The binder covers a mostly helical surface of a DNA binding HTH domain-containing protein from Rhodobacterales. At its center is a hydrophobic patch with exposed backbone, bordered by charged side chains.

The target sequence is: MAFPKHCIRIHGENVIAYACGEGQVVHHRELLQAIAQTRSLAQVKEAFPASRRNLLEVLSAFGFDFDQLLAEQFSEGLSNARLAEIHGVDAKWIAKKRTSLGQARLPGRPAAGCSDEVVIKAFESAGSYAGAARLLKLDQRTFKRLYLLARSRMDQESG

The starting binder, a nanobody, is: QVQLVESGGGLVQAGGSLRLSCAASGSTSNILSMGWYRQAPGKERELVAAISLNGIINYADSVKGRFTISRDNAKNTVYLQMNSLKPEDTAVYYCNFFKRSPRGGGYEAKEYWGKGTPVTVSS

Computed backbone of the complex, before any changes:
């Protein structure tokens, strides 16, 4: 049986199974709780043991934006070494993320008429990164980066 | 915070249909999951259906093929279309939003619940 790219299969009431070759069963609410509270991949891995790749796919399937978490942590001044320790990953991986997210912020400003309000409204209207990206005629990675910036600015202003 | 208002419940004959709605207002950013739970008298509250932000849907086995969850992001509203209703579906149905909220230097899980909308399915 071929597994879907999201590595998630729903198995009965209140139970989420994932299938990226690891076949672990995690209760729906326990997974949501871990995702909602986490500041680190290491914390989520305790509730949902998986490889880093599979863990990030599961998080994404539930709408958790790991890049947004990293961007917030970068803006707090945390070093690559400290973040590697927090997330249980190597510092080179964090350094690549810092560069990638920094480039997305720079090229996305001022993107073709995509103000923070436009980006937020597109996401709210479409209900997904893919859908919102199509509405604005952007690739999904570019839209996600613009959304990260818009969310960060709005969250700071709202408190 | 988030306020949830359910509507669409009522009395229906077995085999009939109902459509529940749940409108959310307030601070609706960072919602991870929207869904419906139900609680019959003397029983524990149980999941009926949930939909994640990116469209992953989870149904209880007892409602698969009969119920459909959907959302309208522009209206911050989640729906439950209930077809082929059975007396066993009789319960109070609660809307539930599951949110990731900042708190101090970290995050917390916040659940929001509606007041519930009663559904009665007569034989």
């Amino acid at each position: 049986m071929a597994f879907p790219k999201h590595c998630i299969r729903i198995h009965g009431e209140n139970v989420i199974a994932y299938a990226c070759g690891e076949g672990q069963v995690v209760h729906h609410r326990e997974l949501l709780q871990a995702i909602a509270q986490t500041r680190s991949l290491a914390q989520v891995k305790e509730a949902f043991p998986a490889s880093r790749r599979n863990l990030l796919e599961v998080l994404s399937a539930f709408g958790f934006d790991f890049d947004q978490l990293l961007a917030e942590q970068f803006s707090e001044g945390l070093s690559n070494a400290r973040l590697a320790e927090i997330h249980g990953v190597d510092a080179k991986w964090i350094a690549k993320k810092r560069t990638s997210l920094g480039q997305a912020r720079l090229p996305g400003r001022p993107a073709a008429g995509c103000s923070d309000e436009v980006v937020i409204k597109a996401f709210e209207s479409a209900g997904s990164y893919a859908g919102a990206a199509r509405l604005l005629k952007l690739d999904q990675r570019t839209f996600k980066r613009l959304y990260l910036l818009a969310r960060s600015r709005m969250d700071q202003e709202s408190g | 915070q988030v306020q949830l208002v359910e509507s669409g419940g009522g009395l229906v004959q077995a085999g009939g249909s109902l459509r529940l709605s749940c409108a959310a207002s307030g601070s609706t950013s960072n919602i991870l999951s929207m869904g419906w739970y139900r609680q019959a008298p003397g029983k524990e509250r149980e999941l009926v259906a949930a939909i994640s932000l990116n469209g992953i849907i989870n149904y209880a086995d007892s409602v698969k093929g009969r119920f459909t969850i959907s959302r309208d992001n522009a209206k911050n509203t989640v729906y439950l279309q209930m077809n082929s209703l059975k007396p066993e579906d009789t319960a109070v149905y609660y809307c539930n939003f599951f949110k990731r909220s900042p708190r101090g230097g970290g995050y917390e899980a916040k659940e929001y619940w509606g007041k519930g909308t009663p559904v009665t399915v007569s034989s």

Numbering runs sequentially along each chain, with no antibody scheme. All structures here are models, and every effect on binding is predicted from them, not measured. Mutations are always in the binder, and target residues are labeled as such. The starting sequence is the first working design.

The first round changes L to G at position 32, R to K at position 100 and G to H at position 106. In CDR1, binder L32 rests against target L32, I35 and A36. In CDR3, R100 hydrogen-bonds to the backbone of target I35, A36 and T38, while G106 grazes target R39. Predicted binding is far weaker, and no reliable pose emerges. Glycine gives up the hydrophobic packing and lysine cannot match arginine's spread of hydrogen bonds, so either could be responsible.

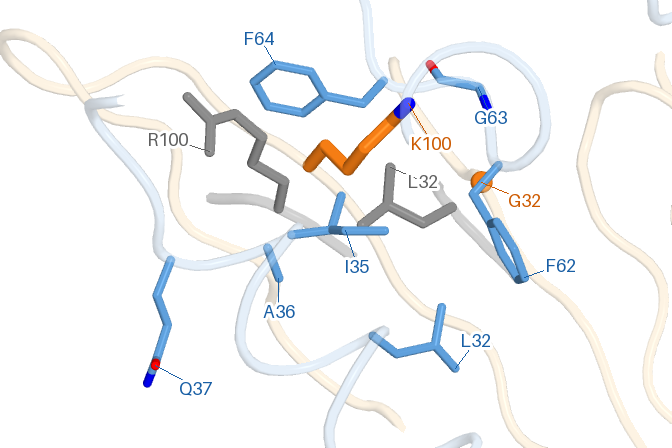
R to K at position 100 and L to G at position 32 are overlaid on the earlier pose near target L32, I35 and A36, with old side chains gray, new ones orange and target residues blue. These views use one predicted model apiece and draw its polar contacts as dashes; the text follows the consensus of the predictions, so the two can differ.

Next come S to Y at position 52 and E to R at position 111. S52, in CDR2, bonds to the backbone of target A61 and touches target F62, and E111, in CDR3, forms a salt bridge with target R29. The predicted effect is strongly negative, with no dependable placement. Tyrosine may crowd the serine's site, and the charge reversal would set two arginines against each other.

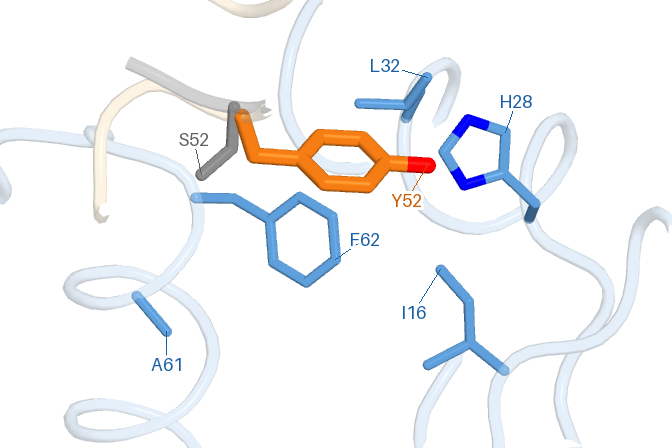
S to Y at position 52 is overlaid on the earlier pose beside target A61 and F62.

Round three tries L to R at position 32, on the hydrophobic patch, and I to F at position 57, which only brushes target I10. The binder's position becomes uncertain and predicted binding is much weaker. Burying a charge among nonpolar groups is a plausible cost, though the phenylalanine may contribute.

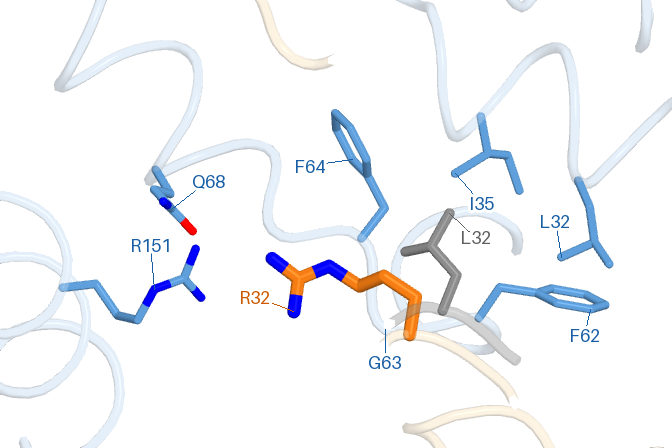
L to R at position 32 is overlaid on the earlier pose near target L32, I35 and F62.

Round four makes N to L at position 58, P to R at position 102 and G to S at position 105. N58, in CDR2, touches target I10. In CDR3, P102 has no steady partner and the backbone of G105 bonds to target R39. Predicted binding is stronger, and this becomes the working design. In a shifted pose, L58 lies against target I10, E13 and H28, R102 forms salt bridges with target E72 and E76, and S105 keeps the backbone bond. Broader packing and complementary charge probably help, but their shares cannot be separated.

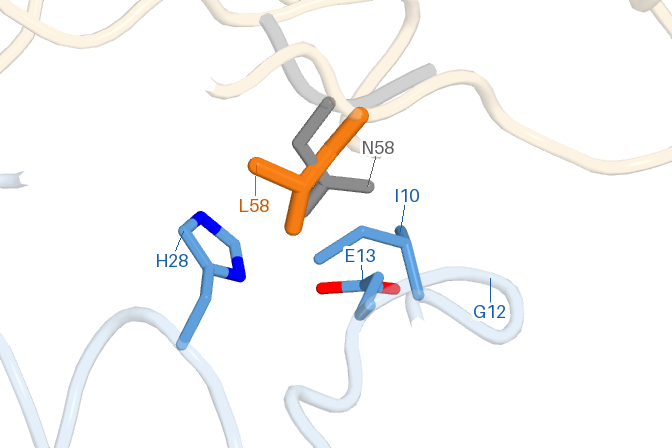
N to L at position 58 is shown with target I10, E13 and H28.

The fifth round combines S to R at position 29, N to Y at position 96 and E to V at position 108. S29, in CDR1, has no steady contact, while in CDR3 N96 skims target R29 and E108 skims target A36 and Q37. The predicted effect is large and negative, and the model cannot settle on a pose. Such light contacts explain little, although a tyrosine might crowd target R29.

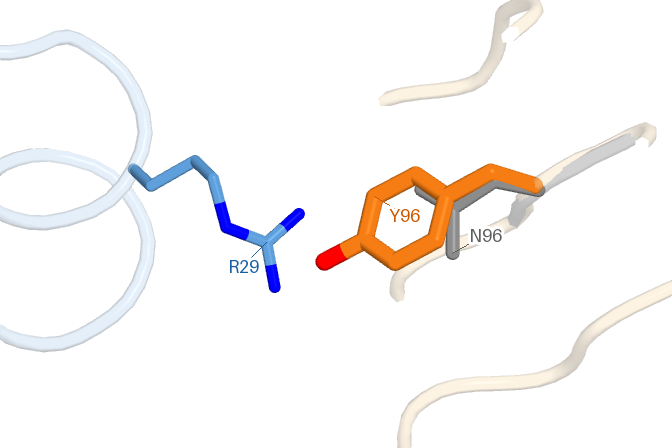
N to Y at position 96 is overlaid on the earlier pose next to target R29.

Round six introduces N to L at position 54, L to F at position 58 and F to Y at position 98. N54 bonds to the backbone of target S60 and A61, L58 covers target I10, E13 and H28, and F98 sits on target L32 and Q33. Predicted binding is about the same, so the working design stays. The pose moves, L54 loses the bond to target S60, F58 reaches target V15 and F62 as well, and Y98 keeps the same partners. A loss and a gain may be canceling.

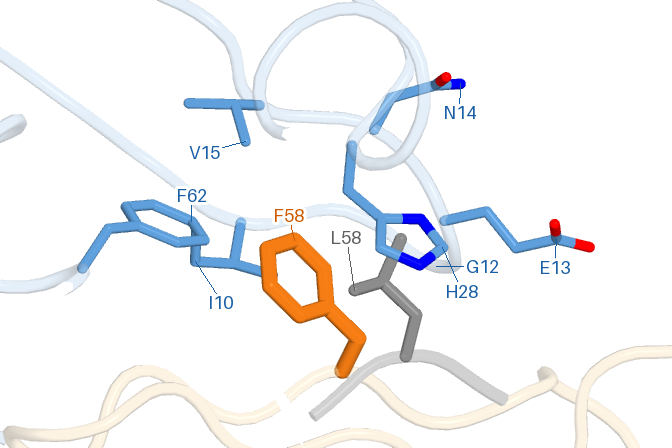
L to F at position 58 is shown among target I10, E13, V15, H28 and F62.

In round seven, the mutations are R to L at position 100, Y to L at position 107 and E to Q at position 111. R100 holds the target backbone, Y107 lies on target Q37, R39 and L69 and bonds to target E72, and E111 pairs with target R29. Predicted binding is far weaker, with no trustworthy pose. The leucine side chains cannot hydrogen-bond and glutamine has no charge, so CDR3 probably loses several anchors at once.

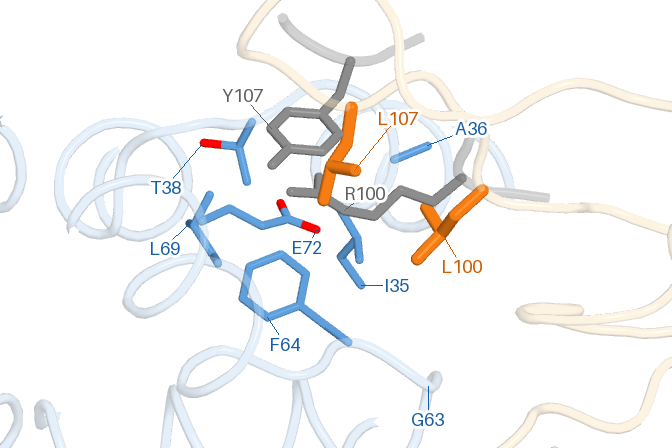
Y to L at position 107 and R to L at position 100 are overlaid on the earlier pose near target I35, A36, T38 and E72.

Round eight pairs F to Y at position 98, against target L32 and Q33, with Y to H at position 107, the residue bonded to target E72. The predicted effect is roughly neutral, and neither is kept. Despite a shift in pose, Y98 retains its partners, and H107 loses target L69 but still bonds to target E72. A polar ring seems able to do much of the tyrosine's job.

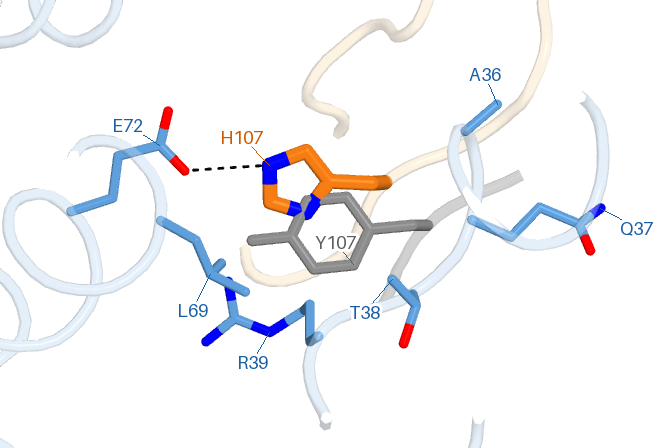
Y to H at position 107 is shown with target Q37, R39, L69 and E72.

The ninth round brings L to E at position 53, S to W at position 105 and Y to F at position 107. L53 touches target G63, the backbone of S105 bonds to target R39, and Y107 bonds to target E72. The predicted effect is sharply negative and the pose is unresolved. Phenylalanine lacks the bonding hydroxyl, but the new charge or the bulky tryptophan could matter as much.

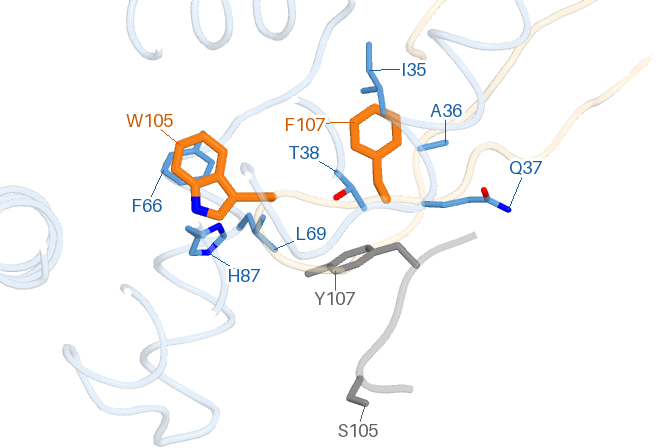
Y to F at position 107 and S to W at position 105 are overlaid on the earlier pose near target Q37, T38 and L69.

Round ten tests S to R at position 29, S to Q at position 52 and L to F at position 53. S29 has no regular partner, S52 meets target A61 and F62, and L53 meets target G63. Predicted binding comes out much weaker. The binder shifts, with its R29 on target M154, F53 on target Y147 and R151, and Q52 still bonded to target A61. Meanwhile binder L32 leaves target L32 and I35, and framework Y37 loses its bond to target R29. The new contacts apparently do not repay the disturbance at the center.

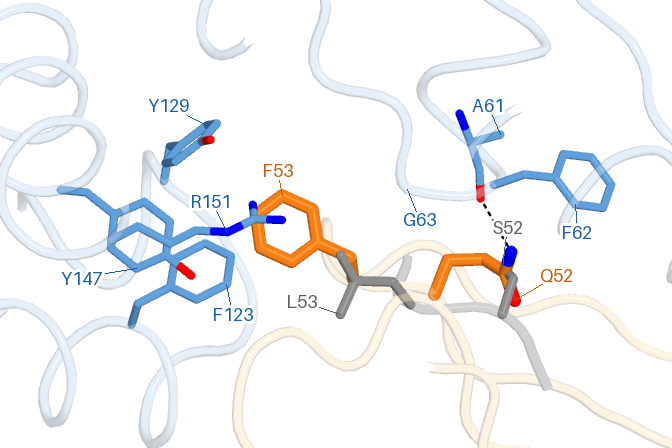
S to Q at position 52 and L to F at position 53 are shown with target A61, F62, Y147 and R151.

Round eleven changes L to S at position 53, beside target G63, and E to D at position 111, the partner of target R29. The predicted effect is positive, and both enter the working design. S53 hardly meets the target, and N54 loses its backbone bond to target A61. However, D111 keeps the salt bridge, N96 now bonds to target R29, and F98 leans on that arginine too. The shorter acid may help gather these residues around it, though the serine's role is not isolated.

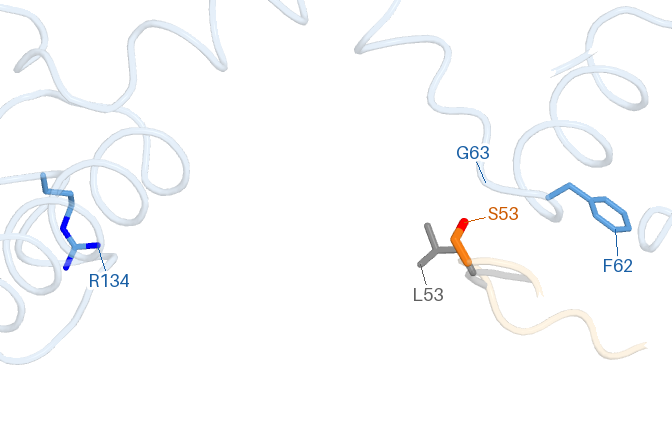
L to S at position 53 is shown near target F62 and G63.

The twelfth round makes T to I at position 28, S to F at position 29 and I to V at position 56. Neither CDR1 residue has a steady contact, whereas I56, in CDR2, packs against target I10, A61 and F62. No convincing pose is found, and predicted binding is far weaker. Valine may underfill the hydrophobic site, or the CDR1 mutations may reshape their loop.

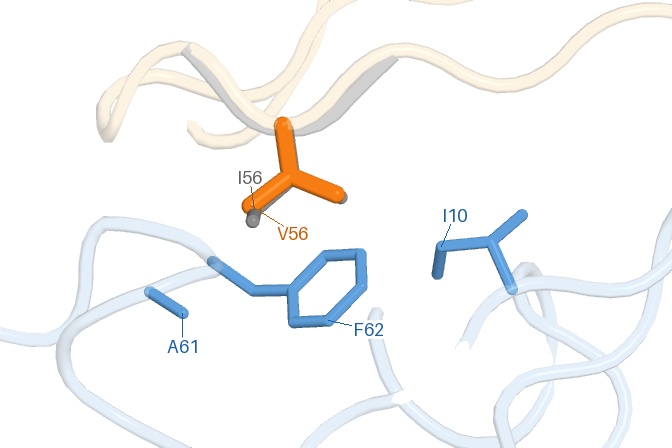
I to V at position 56 is overlaid on the earlier pose against target I10, A61 and F62.

Round thirteen tries S to L at position 52, L to I at position 58 and E to Y at position 108. S52 bonds to target A61, L58 spans target I10, E13 and H28, and E108 grazes target A36. The predicted effect is heavily negative. In the altered pose, L52 touches target H28 and F62 without the hydrogen bond, I58 keeps only target H28, and Y108 makes glancing contacts. Binder L32 also slips off target I35, A36 and G63, again suggesting that displacement from the central patch is costly.

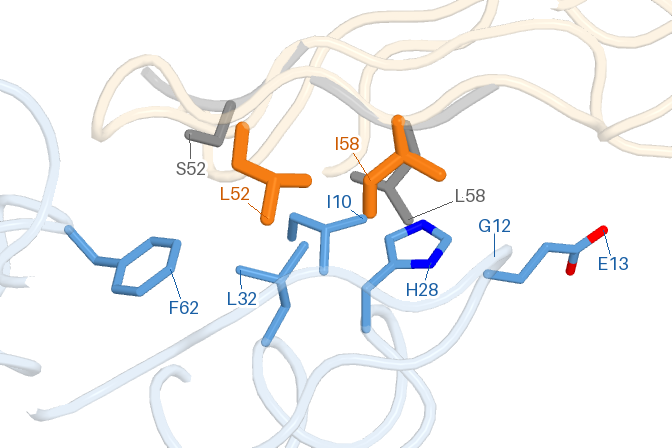
L to I at position 58 and S to L at position 52 are shown near target I10, H28 and F62, with the old binder overlaid on the new pose.

Round fourteen combines S to F at position 29, S to L at position 33 and E to G at position 108. S29 still lacks a steady partner, S33 touches target L32, and E108 grazes target A36. Predicted binding is stronger, making this the working design. F29 settles against target I120 and R151, L33 bridges target L32 and F62, and G108 remains peripheral. Binder S27 also gains a bond to target D155, and S101 contacts target E157. Added hydrophobic packing is a likely reason. F29 was also in round twelve, so its value may depend on the accompanying mutations.

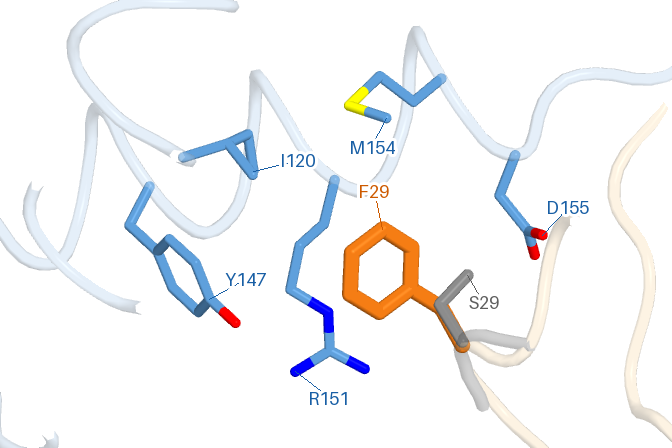
S to F at position 29 is shown near target I120 and R151, with the old binder overlaid on the new pose.

In round fifteen come L to F at position 32, N to W at position 96 and Y to H at position 107. Binder L32 occupies the central patch, N96 bonds to target R29, and Y107 bonds to target E72. The predicted effect is strongly negative, leaving no credible pose. Since H107 was tolerated in round eight, crowding by the large rings at positions 32 and 96 is the likelier cause.

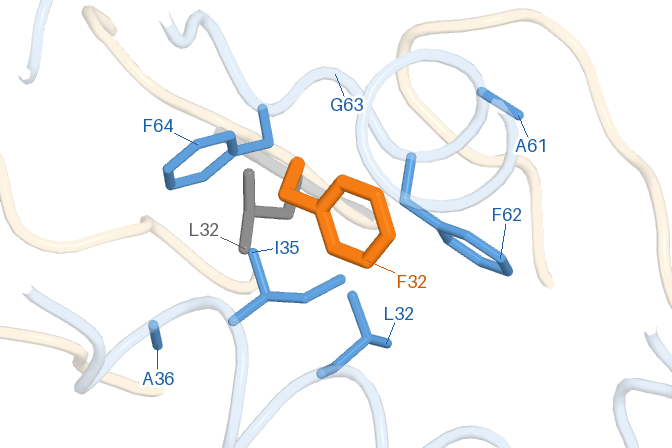
L to F at position 32 is overlaid on the earlier pose among target L32, I35, A36 and G63.

Round sixteen makes N to G at position 30, S to L at position 52 and S to N at position 105. N30 bonds to target D155, S52 bonds to target A61, and S105 now only brushes target R39 and E76. Predicted binding is much weaker. N105 forms a backbone bond to target R39, but G30 and S27 both lose target D155, and L52 touches target F62 without bonding to A61. Framework E46 also comes close to target E13, a like charge. The lost hydrogen bonds and this repulsion may all contribute.

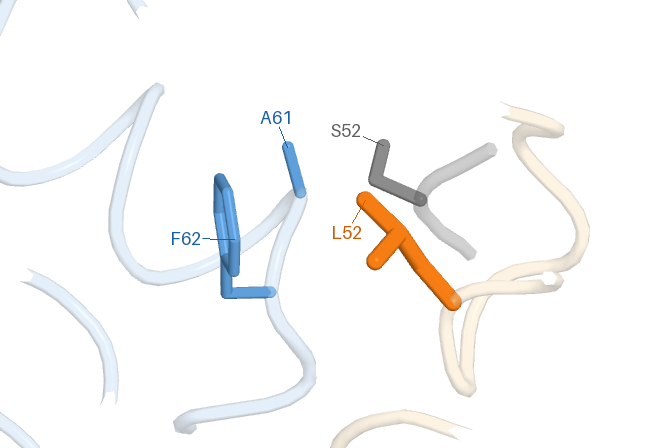
S to L at position 52 is shown beside target A61 and F62.

The best design is the one from round fourteen, which carries the mutations of rounds four, eleven and fourteen. Its modeled interface is confident, and its predicted binding is far stronger than at the start.

Its sequence is: QVQLVESGGGLVQAGGSLRLSCAASGSTFNILLMGWYRQAPGKERELVAAISSNGIILYADSVKGRFTISRDNAKNTVYLQMNSLKPEDTAVYYCNFFKRSRRGSGYGAKDYWGKGTPVTVSS

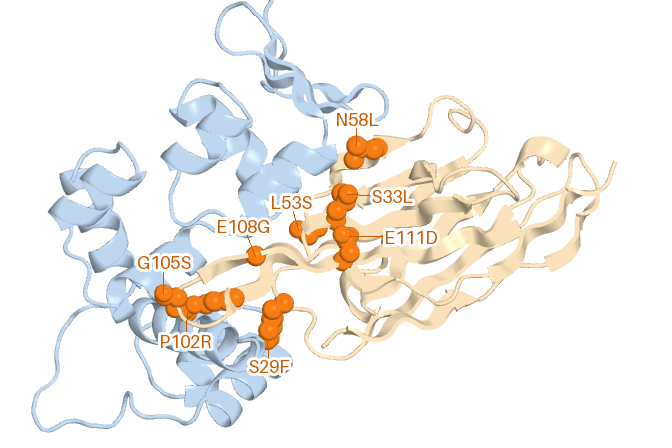
The final complex shows the target in pale blue and the binder in pale orange, with side chains that differ from the start as orange spheres.

The predictions favor hydrophobic side chains of moderate size over the target's nonpolar surface: leucines at binder positions 32 and 33 around target L32, I35 and F62, with isoleucine at 56 and leucine at 58 toward target I10. Phenylalanine suits position 98, and at 29 it can extend the interface to target I120 and R151.

Around that core, they favor matched polar partners. These are a small serine at binder position 52 and arginine at 100 for the exposed target backbone, an acid at 111 and asparagine at 96 for target R29, and arginine at 102 and a hydrogen-bonding ring at 107 for target E72. Binder S27, N30 and K99 engage target D155.

They disfavor replacing binder L32 or R100, enlarging position 52 or 96, and removing the negative charge at 111. Every such variant fares much worse in the models, though always alongside other mutations, so each warning is an inference.